# Swaps in a minibinder against endonuclease NucS 1

Target, endonuclease NucS 1 from Halobacterium salinarum: MPRTLTDPTADRAAAFATDAAADGLTVSLIGSCVATLTGRSQRDLAAGVRTLLWKPDDTVVVHGASGRDPDAWASGGPVTVDAADGLTVACDGGHTAGALRVRFDAVHTATAFDAAGADATTVSGTEAALKDRVLDTPDLVEPGFQPLATERDTPAGPIDIYGRDADGTVTAVELKNVRAGPAAASQLQRYVAALRRTLHADATVRGILVAPAVTAKTRRLLADRGLTFSPVSPPGSRDR

Starting minibinder, 64 residues: MSRERRETIARLDRLIAKVTSPSILMDLEYLARALRDFPDGDDSKEARRTVRFGKAFAAWVEAQ

Modelled complex:
Amino acid sequence: MPRTLTDPTADRAAAFATDAAADGLTVSLIGSCVATLTGRSQRDLAAGVRTLLWKPDDTVVVHGASGRDPDAWASGGPVTVDAADGLTVACDGGHTAGALRVRFDAVHTATAFDAAGADATTVSGTEAALKDRVLDTPDLVEPGFQPLATERDTPAGPIDIYGRDADGTVTAVELKNVRAGPAAASQLQRYVAALRRTLHADATVRGILVAPAVTAKTRRLLADRGLTFSPVSPPGSRDR
Amino acid sequence: MSRERRETIARLDRLIAKVTSPSILMDLEYLARALRDFPDGDDSKEARRTVRFGKAFAAWVEAQ
Repeated sequence: MPRTLTDPTADRAAAFATDAAADGLTVSLIGSCVATLTGRSQRDLAAGVRTLLWKPDDTVVVHGASGRDPDAWASGGPVTVDAADGLTVACDGGHTAGALRVRFDAVHTATAFDAAGADATTVSGTEAALKDRVLDTPDLVEPGFQPLATERDTPAGPIDIYGRDADGTVTAVELKNVRAGPAAASQLQRYVAALRRTLHADATVRGILVAPAVTAKTRRLLADRGLTFSPVSPPGSRDR
Repeated sequence: MSRERRETIARLDRLIAKVTSPSILMDLEYLARALRDFPDGDDSKEARRTVRFGKAFAAWVEAQ
């Protein structure tokens, strides 16, 4: 479920955005702001109401009232959030391409939501490549893992990969091609519960989250729920 | 249907006739059905993968 603040103070908005980003969520800020883009291009955006999106890959995009293109954007981070004089969101690309600094004198709405796995072609292609990698080399999940089906239907939805571990234990696998947030752990738990109900109440069912990394909160949730994390990166994942 | 696919289905069917574990039986039946559902002559990555899954699982069940 998305979380929303209405008319927050700068301090509340900064804490909200920082916490959400640490959990791998997408942050949206709507408010009255100015912005400066520096580097290979120089652009100043006059005061106006704009929408800022801060994505889990540390891309920041700022949209005005019209057109298809953002008024400004920067990527590659790091992103900093400061509340000392209004709310400032800064993204330093670390490249000659530029750095973006956005200062809100008022934040009307701050929203945090999980958009992971909803991306269009590039991220979808990378997740498909992770799936292919795992299906072609199942030991990447765990030694002796046996995939049996993909997109296996359950009352909780289709499981990315259904299989058995080396001991024969029924195992649900959730795939993420980026650092996984708490929503992935929750979805995996729902799949495990659905399988357990299908196989009888006494059935042992495991869940494995396969992703390049997990957030600290996600790691705790997995441990608390008896679920496993297996670090696997898609081929051609993000270069640094 | 490829020879390999037909042989895998037959292998799974023989196990289905012998296995008593309900959860293993469910998975054997799922794989045999999935292999039958691919069109004749389908040599897609998915079809080949499903044959590979069936062969590996059959071998594991036989070793128990």

The site centres on a nonpolar stretch of target strand, P147, L148 and A149. Around it lie Q146, R152, Y162 and R164, along with a helix bearing D132, L135 and D136. The binder meets this surface with helices 2 and 3.

All structures and changes in binding here come from computation, not measurement. Each trial applies one or more swaps to the reference, the best design so far.

## Trial 1: S23Q + F57K

Binder S23, in helix 2, hydrogen-bonds to target R164, while F57, in helix 3, rests against target L148 and R164. With both swapped, predicted binding is far weaker, and the starting design remains the reference.

Q23 only grazes R164. K57 hydrogen-bonds to target Q146 but brings a positive charge near R164, and binder D27 loses its bonds to target R152 and Y162. Repulsion and lost aromatic packing probably hurt, though either swap could contribute.

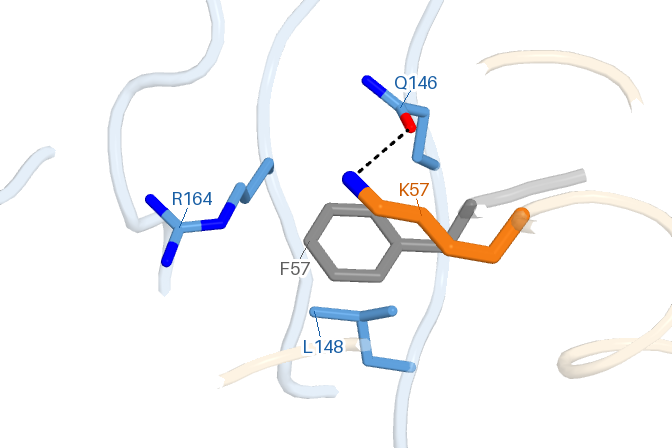
F57K beside target Q146, L148 and R164, with the old side chain gray, the new one orange and target residues blue. The close-ups each come from a single predicted structure, whose polar contacts are dashed; only those that persist from model to model count as bonds in the text.

## Trial 2: R49T

Binder R49, in helix 3, forms salt bridges with target D132 and D136 and leans on L135. The swap leaves predicted binding about the same and is not kept.

T49 makes no lasting contact, while binder F53 gains packing against target L135 and A149, which may offset the lost bridges.

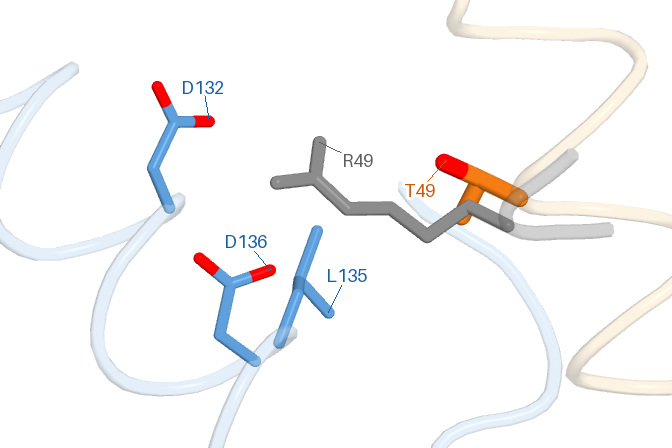
R49T with target D132, L135 and D136.

## Trial 3: S23D + R49Y

These swaps replace binder S23, bonded to target R164, and R49, bridged to the target helix. The modelled interaction hardly changes, so the reference stands.

D23 forms a salt bridge with R164. Y49 lies against target L135 and D136 and hydrogen-bonds to the latter. The new contacts seem roughly to replace the old.

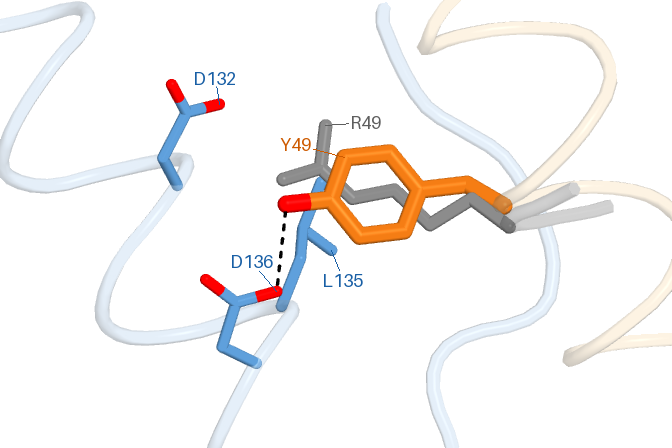
R49Y near target D132, L135 and D136.

## Trial 4: S23N + F53W

Binder S23 bonds to target R164, and F53, in helix 3, covers target P147 and L148. This pair is expected to enhance affinity, and both swaps enter the reference.

N23 keeps the backbone hydrogen bond to R164, reaches target L199 and H200, and bonds to the H200 backbone. The larger ring of W53 spans target L135, P147, L148 and A149. Both the loop contact and the wider nonpolar cover plausibly help, but their shares are not separated.

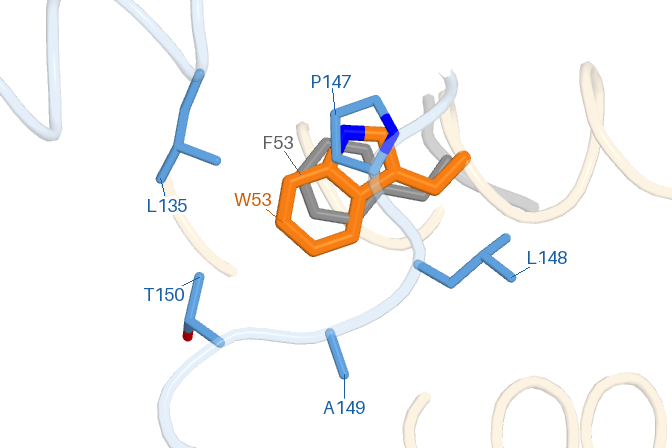
F53W with target L135, P147, L148, A149 and T150.

## Trial 5: Y30R

Binder Y30, in helix 2, sits against target A149 and R152. With arginine there, the design is predicted to bind better and becomes the reference.

R30 lies against R152 despite their like charges and no longer touches A149. Arginines can stack their flat ends together, but these contacts do not clearly explain the gain.

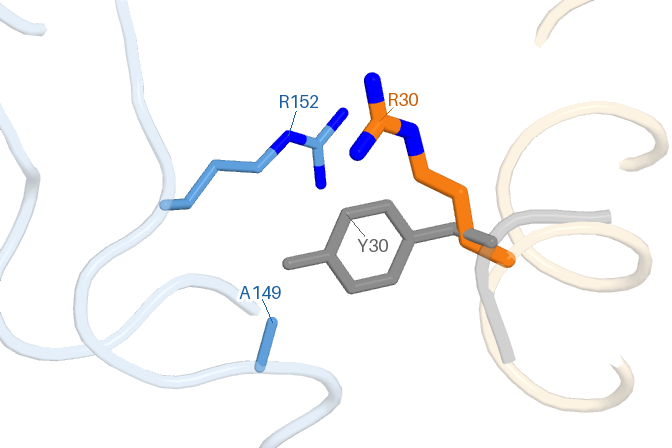
Y30R beside target A149 and R152.

## Trial 6: W60D

Binder W60, in helix 3, touches target Q146 and G168 and hydrogen-bonds to the A166 backbone. Predicted binding is essentially unchanged by the swap, and W60 stays.

D60 has no stable partner, which suggests that the tryptophan's contacts add little overall.

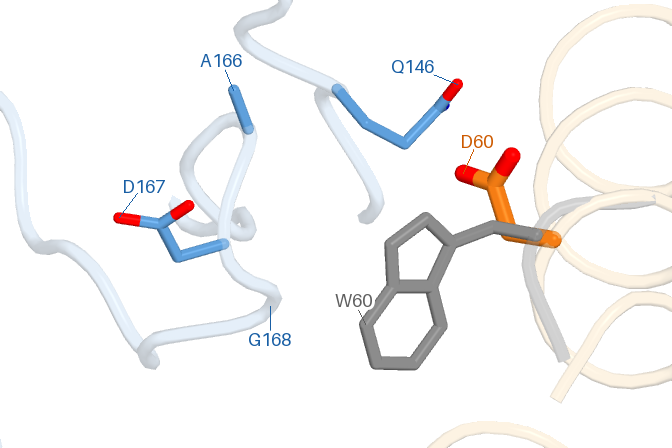
W60D with target Q146, A166, D167 and G168.

## Trial 7: M26R + A59E

Binder M26, in helix 2, only brushes target R152, Y162 and L199; A59, in helix 3, has no regular contact. The pair is expected to leave affinity about where it is and is dropped.

R26 hydrogen-bonds to target T198, while E59 remains free. Hydrogen bonds at an edge compete with water, which may explain the lack of gain.

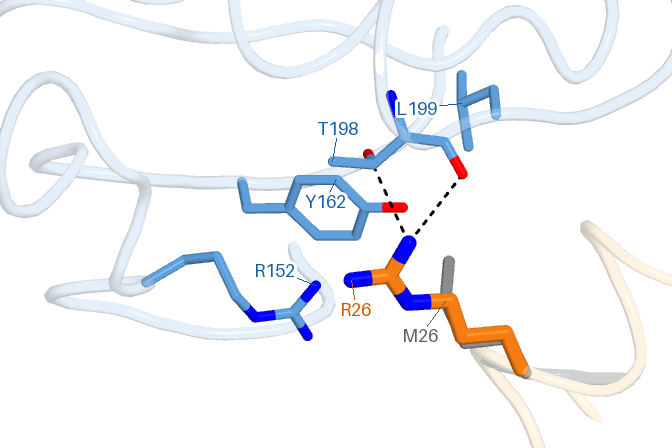
M26R among target R152, Y162, T198 and L199.

## Trial 8: D13E + W60R

Binder D13, in helix 1, is off the interface, whereas W60 meets target Q146, A166 and G168. The modelled interaction stays about as strong, and neither swap is kept.

E13 is also out of contact. R60 rests on Q146 and bonds to the backbones of target G144 and D165, apparently an even trade.

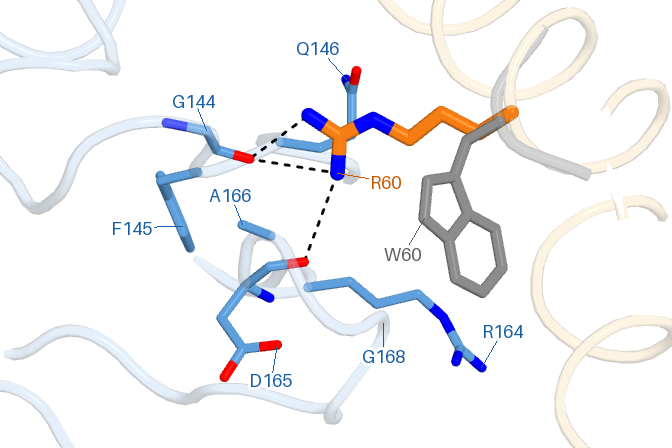
W60R near target G144, Q146, D165, A166 and G168.

## Trial 9: R30D + R49N

Binder R30 lies against target R152, and R49 bridges to target D132 and D136. Predicted binding is slightly weaker after the swaps, so both arginines stay.

D30 forms a salt bridge with R152, but N49 merely skims target L135. The lost helix contacts may outweigh the new bridge, though R49T loses them without penalty, so giving up R30 could also be the cost.

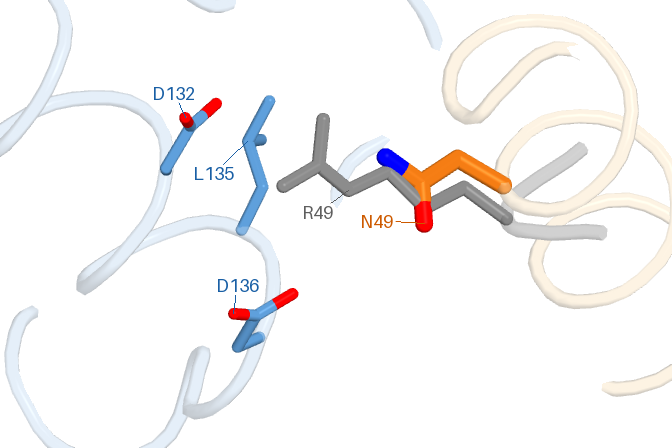
R49N with target D132, L135 and D136.

## Trial 10: R49K

Besides its salt bridges, binder R49 bonds to the backbone of target D132 and touches L135. Lysine is expected to reduce affinity and is not adopted.

K49 retains the D132 bridge and the L135 contact but loses D136 and the backbone bond; binder R52 picks up D136. Since threonine is tolerated in the starting design, lost contacts alone do not explain this result.

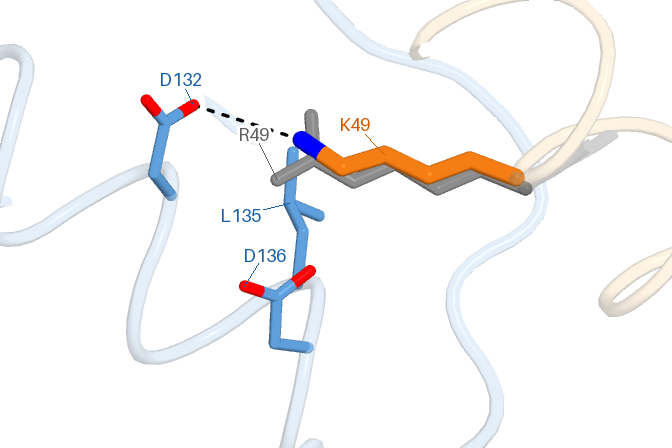
R49K beside target D132, L135 and D136.

## Trial 11: N23H + W53Y

Binder N23 engages target R164, L199 and H200, while W53 covers the nonpolar centre. The modelled interaction gets weaker, and the reference holds.

H23 bonds to R164 and touches target A203, leaving L199 and H200. Y53 reaches only target P147 and L148. The smaller ring's reduced cover is a plausible cause, although it is not tested alone.

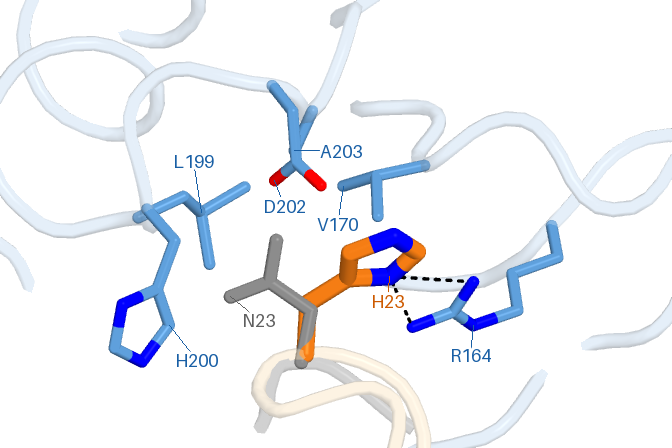
N23H with target R164, L199, H200 and A203.

## Trial 12: N23H + R30Y

Binder N23, bonded to target R164 and H200, now changes together with R30, the neighbour of target R152. The design is predicted to bind about equally well and is not carried forward.

H23 repeats its contacts from trial 11, and Y30 regains target A149. This points toward W53Y as the liability in that trial. It also suggests that the advantage of R30 depends on its surroundings, or that H23 compensates.

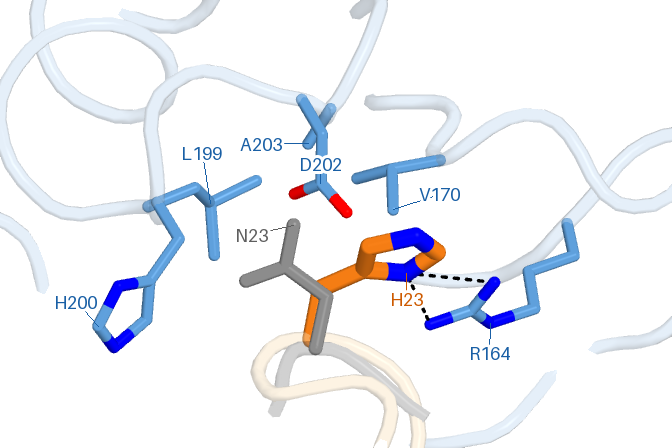
N23H among target R164, V170, L199, H200, D202 and A203.

## Trial 13: W60L

Leucine replaces binder W60, which contacts target Q146, A166 and G168. Little changes in predicted binding, so the reference is retained.

L60 keeps only the Q146 contact, again suggesting a tolerant position.

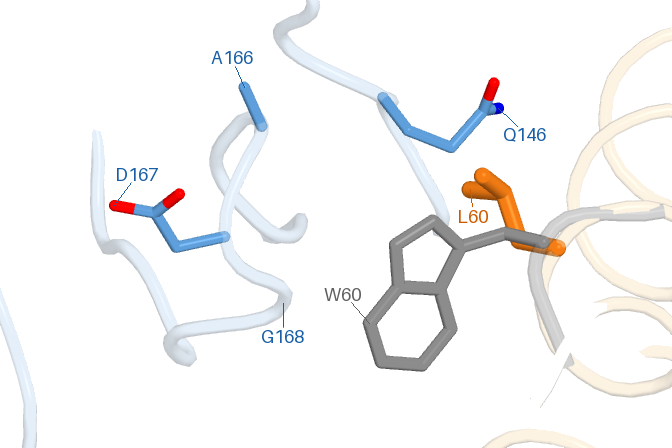
W60L beside target Q146, A166, D167 and G168.

## Trial 14: I24Q + A56H

Binder I24, in helix 2, just reaches target R164, and A56, in helix 3, just reaches target Q146. Expected affinity is much the same with the swaps, and both are set aside.

Q24 and H56 remain on the fringe, where their polar groups seem to find no useful partner.

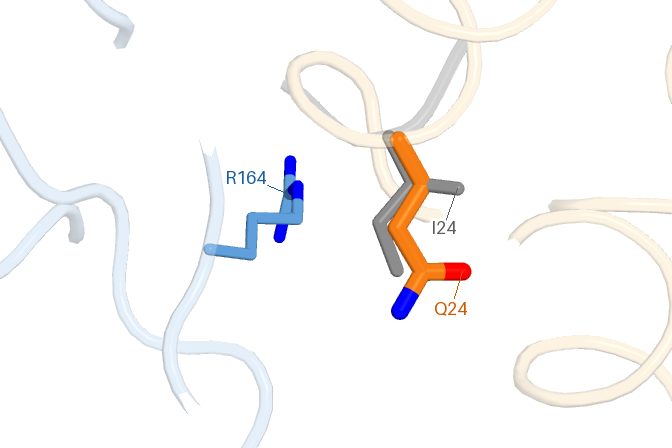
I24Q next to target R164.

## Trial 15: R49Y

Binder R49, which engages target D132, L135 and D136, becomes tyrosine, this time alone. The modelled interaction holds level, and R49 stays.

Y49 rests on L135 and hydrogen-bonds to D136, while binder E46 and W53 gain contact with target T150. Together these may stand in for the salt bridges.

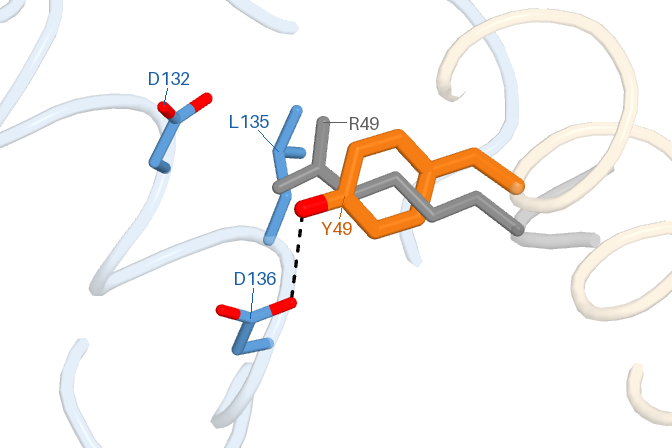
R49Y with target D132, L135 and D136.

## Trial 16: L25R + W60R

Binder L25, in helix 2, has no consistent target contact; W60 touches target Q146, A166 and G168. Predicted binding is slightly stronger, and both swaps join the reference.

R25 stays off the target. R60 touches Q146 and bonds to the target G144 and D165 backbones, as it does without net gain in trial 8. The contacts therefore leave the improvement unexplained, and neither swap can take sole credit.

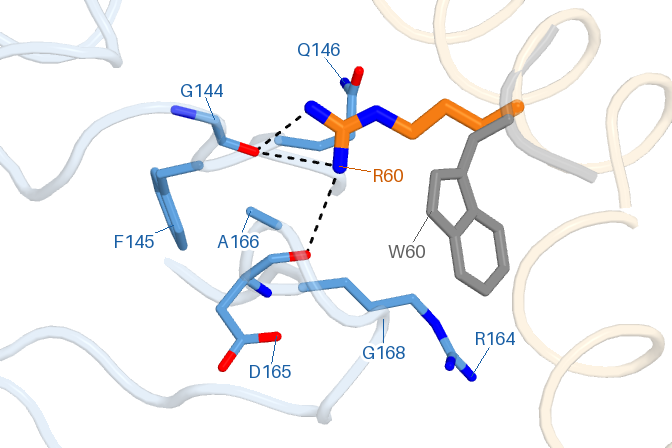
W60R with target G144, Q146, D165, A166 and G168.

## The final design

The best design carries S23N + L25R + Y30R + F53W + W60R. It is predicted to bind far better than the start, and its interface is modelled with confidence.

Final sequence: MSRERRETIARLDRLIAKVTSPNIRMDLERLARALRDFPDGDDSKEARRTVRWGKAFAARVEAQ

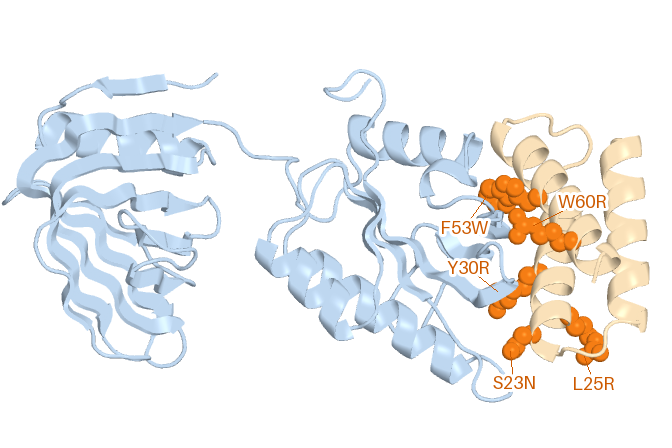
The final complex, with the target pale blue, the binder pale orange and side chains that differ from the start as orange spheres.

## What the target wants from a binder

The predictions favor aromatic cover from helix 3 over the nonpolar centre: binder W53 across target L135 and P147 to A149, and F57 against target Q146, L148 and R164. On helix 2, they favor a compact polar N23 reaching target L199 and H200. The evidence for all three positions comes from paired swaps. Binder D27, never swapped, pairs with target Y162 and R164. R30 beside target R152 is the only gain isolated to one swap, so a like charge is not always a penalty.

At the target's acidic helix, binder position 49 accepts arginine or tyrosine, and threonine in the starting design. Position 60 tolerates varied chemistry, and the swaps tried at 13, 24, 26, 56 and 59 bring no evident gain.

The predictions disfavor lysine at 49 and, on paired evidence only, a smaller ring at 53 or a positive charge replacing F57 beside target R164.